The target is a histidine kinase from Bacteroidota, and the binder is a three-helix minibinder of 63 residues.

Target sequence: MFNNYDFSGKKILIAEDERTNYLFLEALLKRTNAELIWAETGKSALEAVQKDASIDLILMDIKMPEMNGYEATHEIKKLRPNLPIIAQTAYALAGEKEKILGAGCDDYLSKPIMGKVLLEKIDHYINKK

Starting binder sequence: MNIEDLTEEDLIEIIVDLEEDVSAGDIKAIKLYVKYWERLKELDPNYPELRLRFYEELKKLLQ

Folding the sequences together gives this model.
Amino acid sequence: MFNNYDFSGKKILIAEDERTNYLFLEALLKRTNAELIWAETGKSALEAVQKDASIDLILMDIKMPEMNGYEATHEIKKLRPNLPIIAQTAYALAGEKEKILGAGCDDYLSKPIMGKVLLEKIDHYINKK
Amino acid sequence: MNIEDLTEEDLIEIIVDLEEDVSAGDIKAIKLYVKYWERLKELDPNYPELRLRFYEELKKLLQ
């Protein structure tokens, strides 16, 4: 198993429109004891942040219907500028990286998201001031 | 427990737990990984393309 990360008492919002992608993320995070919230759209991710000040970190899929991940990130950062947002992307192109960081994301993960990299990045940000 | 009794969520959990050993080239882990993926695909064939592609490459290596 990956390093023993303990995110007890932490709440992670996963913004992901595809059930099968969510199930893999859920499985990867299960042993950390983090509380997981699933948002299927950028709009519902924004609404979740508006209703729950205790969310500690967001995994944001950039490609979602309606309000895409860039728009959601922008609106969420207006409300909570210090809430870490890690983008999920299938693209490694430099233009995409610039758009991700320009929208306010703190970092990104390339799909397929592997547990070692995921846990290391979450750990880096989830306790950051 | 019989593989046929495992839920979709159980199968995914086992698959992700094997990924580190699979990446290290552990042949026993690779054989199990392919076995559990084949069962997962029987339950629901609409899994993420990039993870499915990785499984198919491993399956070819075992043949």

The site centers on a helical stretch of the target, where hydrophobic L23, F24, A27 and L28 lie among polar R19, T20, N21, E26, K30 and R31. The segment from K111 to G115 and the N-terminal M1 and F2 complete it. All structures and outcomes here come from computational prediction, and none is measured in an assay. Each variant is compared with the reference, the best design up to that point, beginning with the starting binder.

E13S with E20D, both in helix 1 of the binder, is predicted to weaken binding. In the reference, E13 forms a salt bridge with target K30 and E20 rests against target F2. The variant cannot be placed reliably on the target, so its contacts are unknown, and neither substitution can be blamed alone.

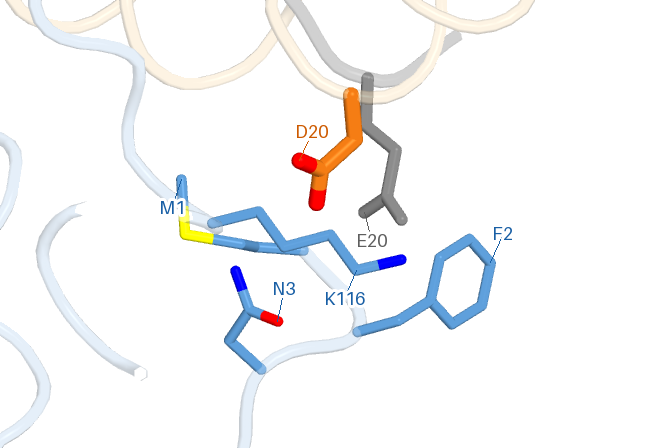
Binder E20D near target M1, F2 and K116, with the old side chain in gray, the new one in orange and target residues in blue. Here and below, any dashes link polar atoms that lie close in one sampled model; the text follows the consensus of the predictions, so the two can differ.

The interaction between the target and the L50S variant is predicted to benefit greatly. Leucine and serine at this helix 3 position both lie against target K111 and P112, so the contacts alone do not explain the gain. A smaller side chain may let the helix settle more comfortably beside that loop. L50S is carried forward.

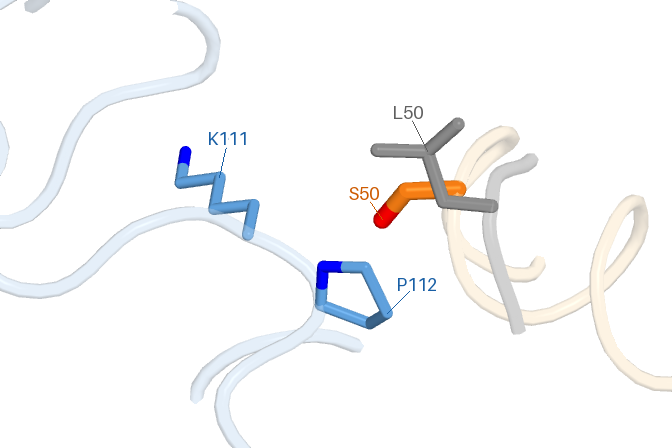
Binder L50S beside target K111 and P112.

The modeled complex suggests that R51Y in helix 3, versus the reference, loosens binding. Arginine lies against target F24 and hydrogen bonds to the I113 backbone. Tyrosine does both, while also touching target P112 and hydrogen bonding to N21. However, binder V16 loses target A27 and binder S50 loses P112, so fitting the rigid ring may disturb packing elsewhere.

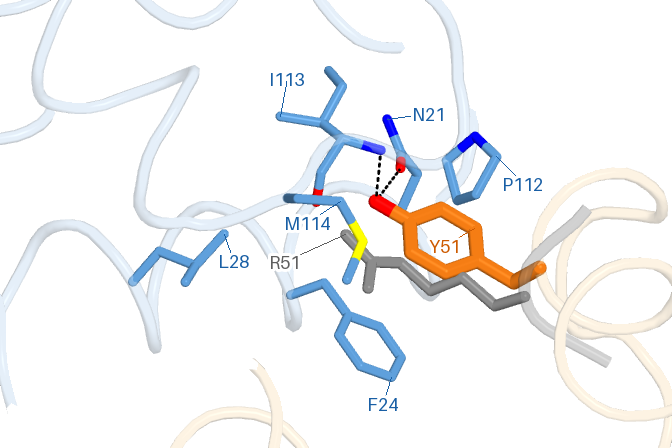
Binder R51Y with target N21, F24, P112 and I113.

E13Y in binder helix 1 is expected to weaken binding. Tyrosine stays against target K30, reaches A27 and hydrogen bonds to E26, but the salt bridge goes, as does the contact between binder E8 and target L23. The added contacts apparently do not repay the cost of accommodating the ring.

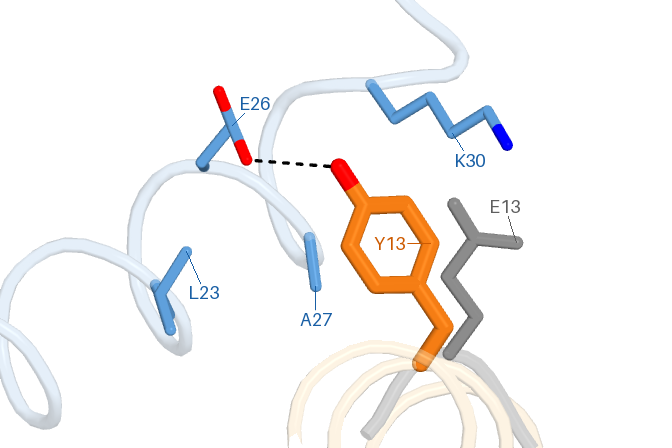
Binder E13Y with target E26, A27 and K30.

The predicted interaction with the I12F variant suffers badly. Isoleucine in helix 1 sits against target L23 and F24, whereas the phenylalanine variant has no dependable placement. The ring may be too bulky for this hydrophobic patch.

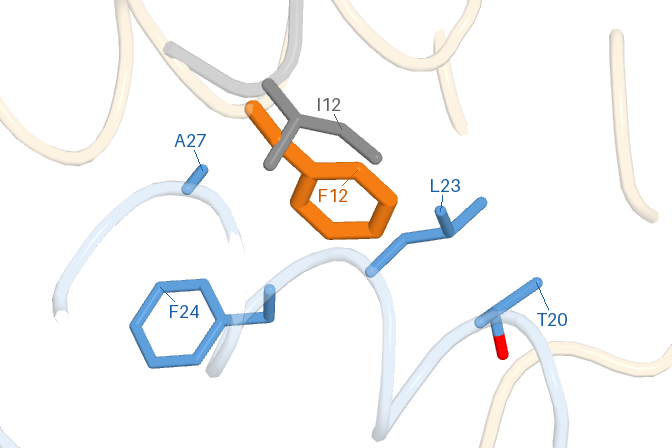
Binder I12F near target L23, F24 and A27.

The model suggests that R51K loosens binding sharply. Lysine keeps the positive charge and touches target F24 and P112, but loses the hydrogen bond to the I113 backbone. Binder E13 also loses its packing against target K30. Charge alone seems unable to replace the reach and hydrogen bonding geometry of arginine.

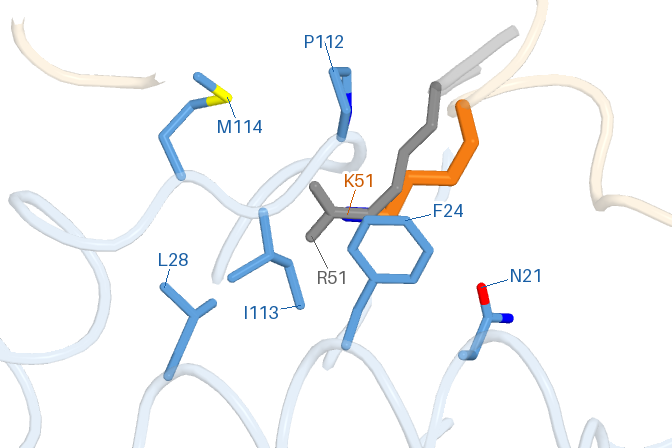
Binder R51K with target F24, P112 and I113.

E20D with S50R in the binder greatly weakens computed binding. In the current reference, E20 touches target M1 and hydrogen bonds to its backbone, while the shorter aspartate finds no lasting partner. R50 keeps target K111 and P112 and adds packing and a backbone hydrogen bond at A90. Lost reach at 20, added bulk at 50, or both could be responsible.

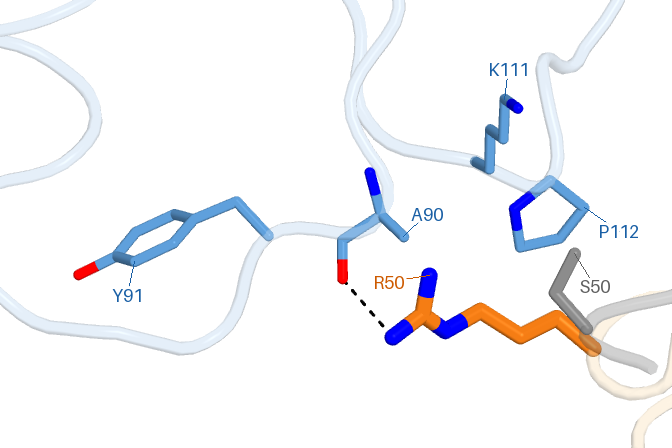
Binder S50R with target A90, K111 and P112.

The interaction with the Y47V variant is predicted to benefit. Tyrosine, in the loop before helix 3, covers target T20 and F24, whereas valine only grazes T20. Binder E8 and D44 gain hydrogen bonds to target T20, and binder E9 meets L23, suggesting that removing the ring lets other residues approach. Y47V joins the reference.

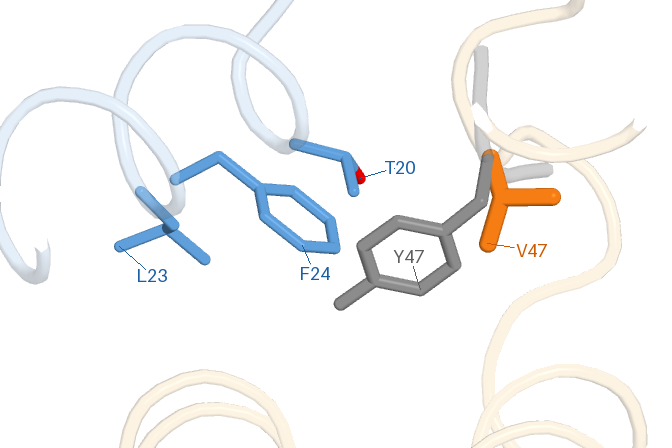
Binder Y47V near target T20, L23 and F24.

The modeled complex suggests that E9F with W37I tightens binding. In helix 1, F9 extends the glutamate's contact with target L23 to E26 and A27, and removes a negative charge that lay near E26 in the starting design. In helix 2, I37 gives up the tryptophan's contact with target F24. Binder R51 gains target P112, while binder E8 loses its hydrogen bond to T20 and binder E13 its packing on K30. Neither substitution is tested alone, and both are carried forward.

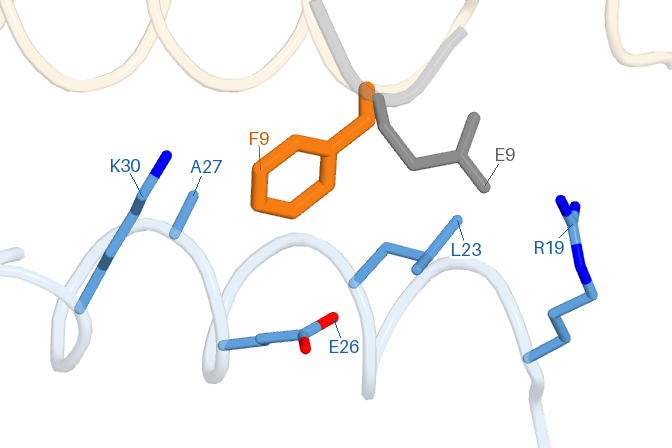
Binder E9F with target L23, E26 and A27.

V47I in the binder loop leaves predicted binding about as it is. Either side chain only brushes target T20, so the extra carbon seems to have little to do. The reference keeps valine.

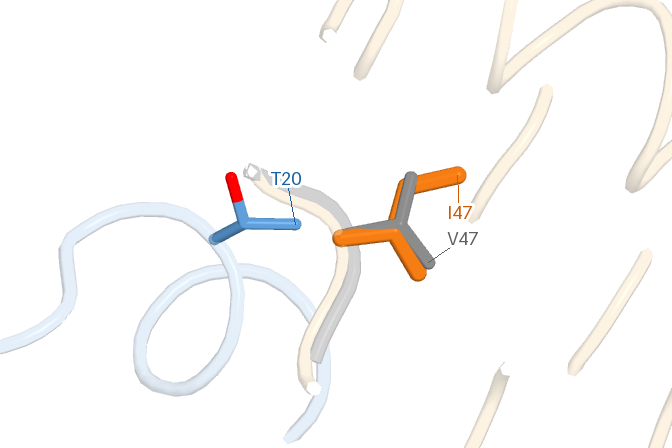
Binder V47I beside target T20.

The computed interaction with the P48N variant suffers heavily. This loop proline nestles against target T20, N21 and F24. Asparagine keeps only N21, adding a hydrogen bond to it, and binder F9 loses target E26. New salt bridges from binder E13 and D44 to target R31 and R19, respectively, apparently cannot replace the packing or backbone restraint of proline.

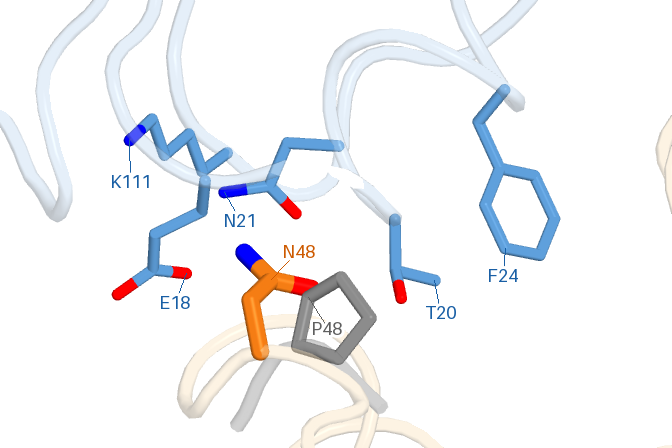
Binder P48N with target T20, N21 and F24.

The model indicates that R51M, versus the reference, loosens binding greatly. Methionine retains target F24 but loses P112, and its side chain cannot donate a hydrogen bond to the I113 backbone. Although binder F54 picks up P112, the result again points to the value of that bond.

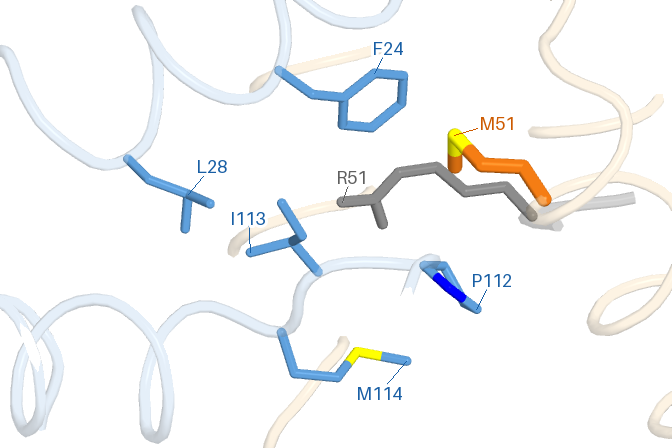
Binder R51M with target F24, P112 and I113.

V16F in binder helix 1 is predicted to weaken binding severely. Valine fits among target F24, A27 and L28, and phenylalanine trades A27 for G115. Binder F9, E13 and I15 lose their links to target L23, K30 and F24, respectively. Binder I12 gains A27, but the overall pattern suggests that the ring displaces the helix.

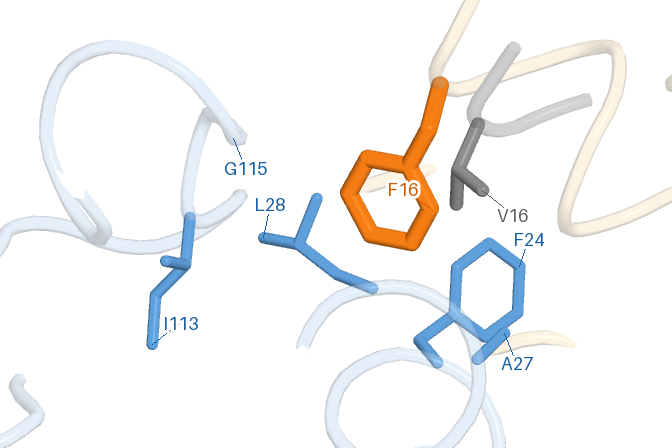
Binder V16F with target F24, A27, L28 and G115.

The modeled interaction with the V16A variant also suffers greatly. Alanine reaches target L28 but no longer F24 or A27, and binder E19 loses its hydrogen bond to the target G115 backbone. A methyl group probably leaves this space underfilled.

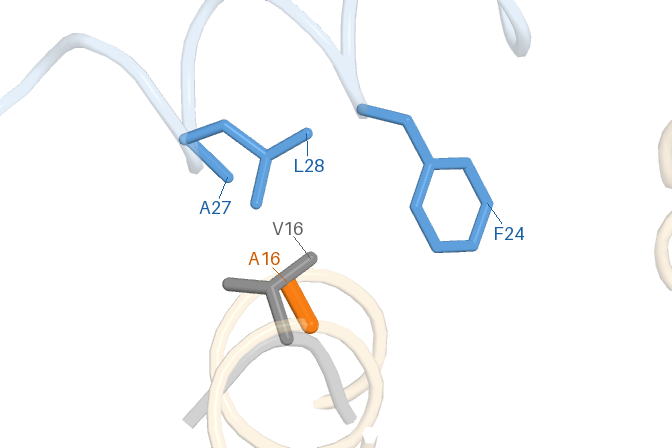
Binder V16A with target F24, A27 and L28.

The modeled complex suggests that E20Y with S50F makes binding far looser. Y20 rests on target M1, which glutamate only skims in this reference, and F50 adds target N21 to K111 and P112. Meanwhile, binder R51 loses both P112 and its hydrogen bond to I113. Crowding by the neighboring F50 is plausible, though the two substitutions are not separated.

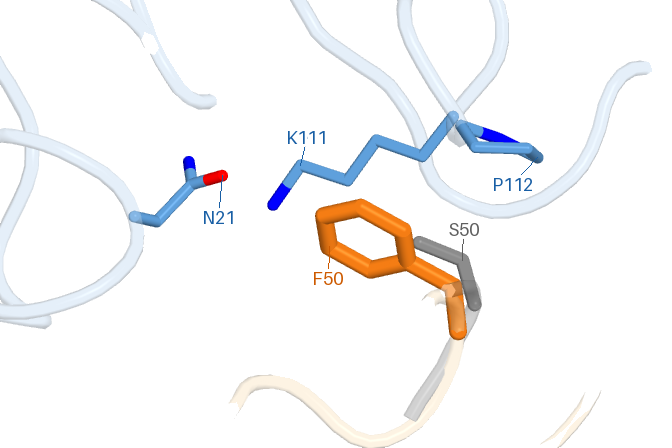
Binder S50F with target N21, K111 and P112.

V16M in the binder strongly weakens predicted binding. Methionine keeps target F24 and L28 but misses A27, and binder I15 comes away from F24. With both larger and smaller replacements faring poorly, position 16 appears to depend on the compact, branched shape of valine.

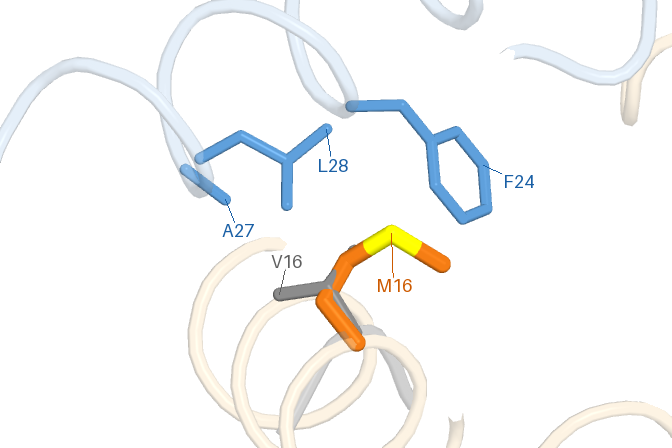
Binder V16M with target F24, A27 and L28.

The interaction with the P48S variant is expected to suffer greatly. Serine hydrogen bonds to target N21 and, through its backbone, to T20, but the proline's packing is gone and binder F9 loses target E26. The salt bridges seen with P48N appear again, and binder F54 gains target P112. Polar contacts once more seem a poor exchange for the ring.

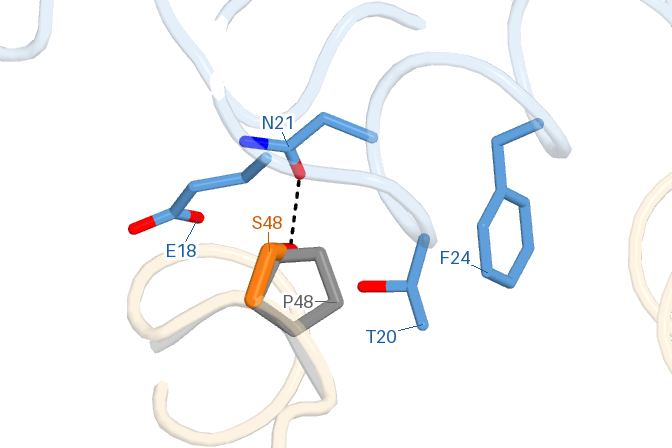
Binder P48S with target T20, N21 and F24.

The model suggests that E13K with F54R does not appreciably change binding. K13 gives up the salt bridge and only grazes target A27 and K30. In helix 3, R54 lies against target M114 as phenylalanine does, while binder E19 loses its hydrogen bond to G115. The K30 bridge may therefore be dispensable, unless the substitutions offset each other. Neither is kept.

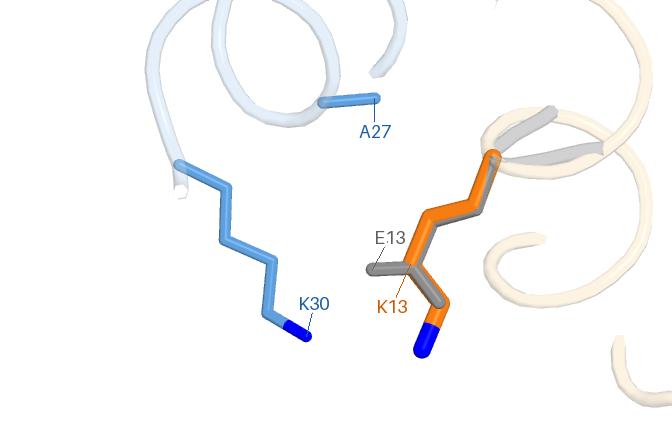
Binder E13K near target A27 and K30.

S50N in the binder is predicted to weaken binding. Asparagine touches target K111 and P112 just as serine does, while binder F9 loses target L23. The local contacts do not explain the decline, but it fits a preference for a very small residue here.

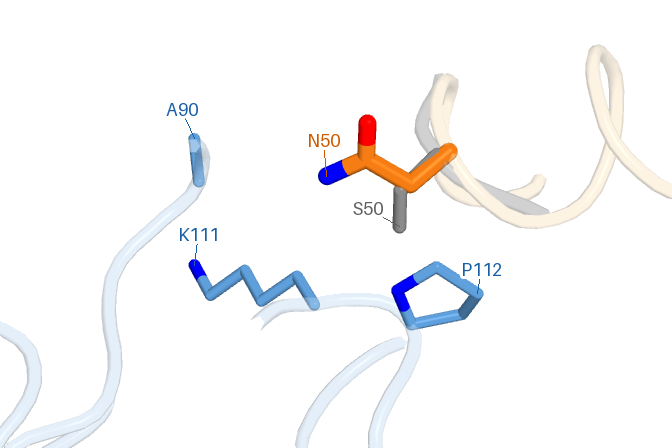
Binder S50N with target A90, K111 and P112.

The best design overall carries E9F, W37I, Y47V and L50S. Its interface is modeled with confidence, and its predicted binding is far better than that of the start.

Final binder sequence: MNIEDLTEFDLIEIIVDLEEDVSAGDIKAIKLYVKYIERLKELDPNVPESRLRFYEELKKLLQ

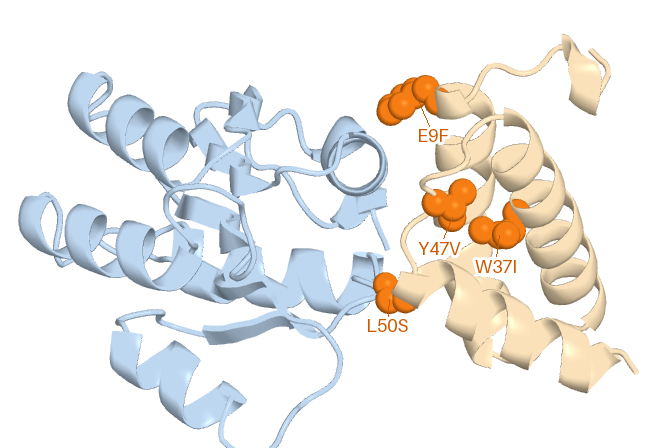
The whole final complex, with the target in pale blue, the binder in pale orange and side chains that differ from the start as orange spheres.

The predictions favor a closely fitted hydrophobic surface around target F24, supplied by binder I12, I15, V16, L40 and P48. Shape matters where it is tested: isoleucine is preferred to phenylalanine at 12, valine to larger or smaller residues at 16, and proline to polar residues at 48. Facing the target loop, the binder does best with a small serine at 50 and an arginine at 51 that both lies against F24 and hydrogen bonds to the I113 backbone.

Around this core, the predictions favor valine or isoleucine over tyrosine at 47, and phenylalanine at 9 together with isoleucine at 37. Binder E8, E13 and D17 pair with target R19, K30 and R31, although none of these bridges is shown to be essential. The changes to avoid are added bulk at 12, 16 or 50, an underfilled position 16, tyrosine at 13, and the replacement of P48 or R51, even when the new side chain makes fresh contacts of its own.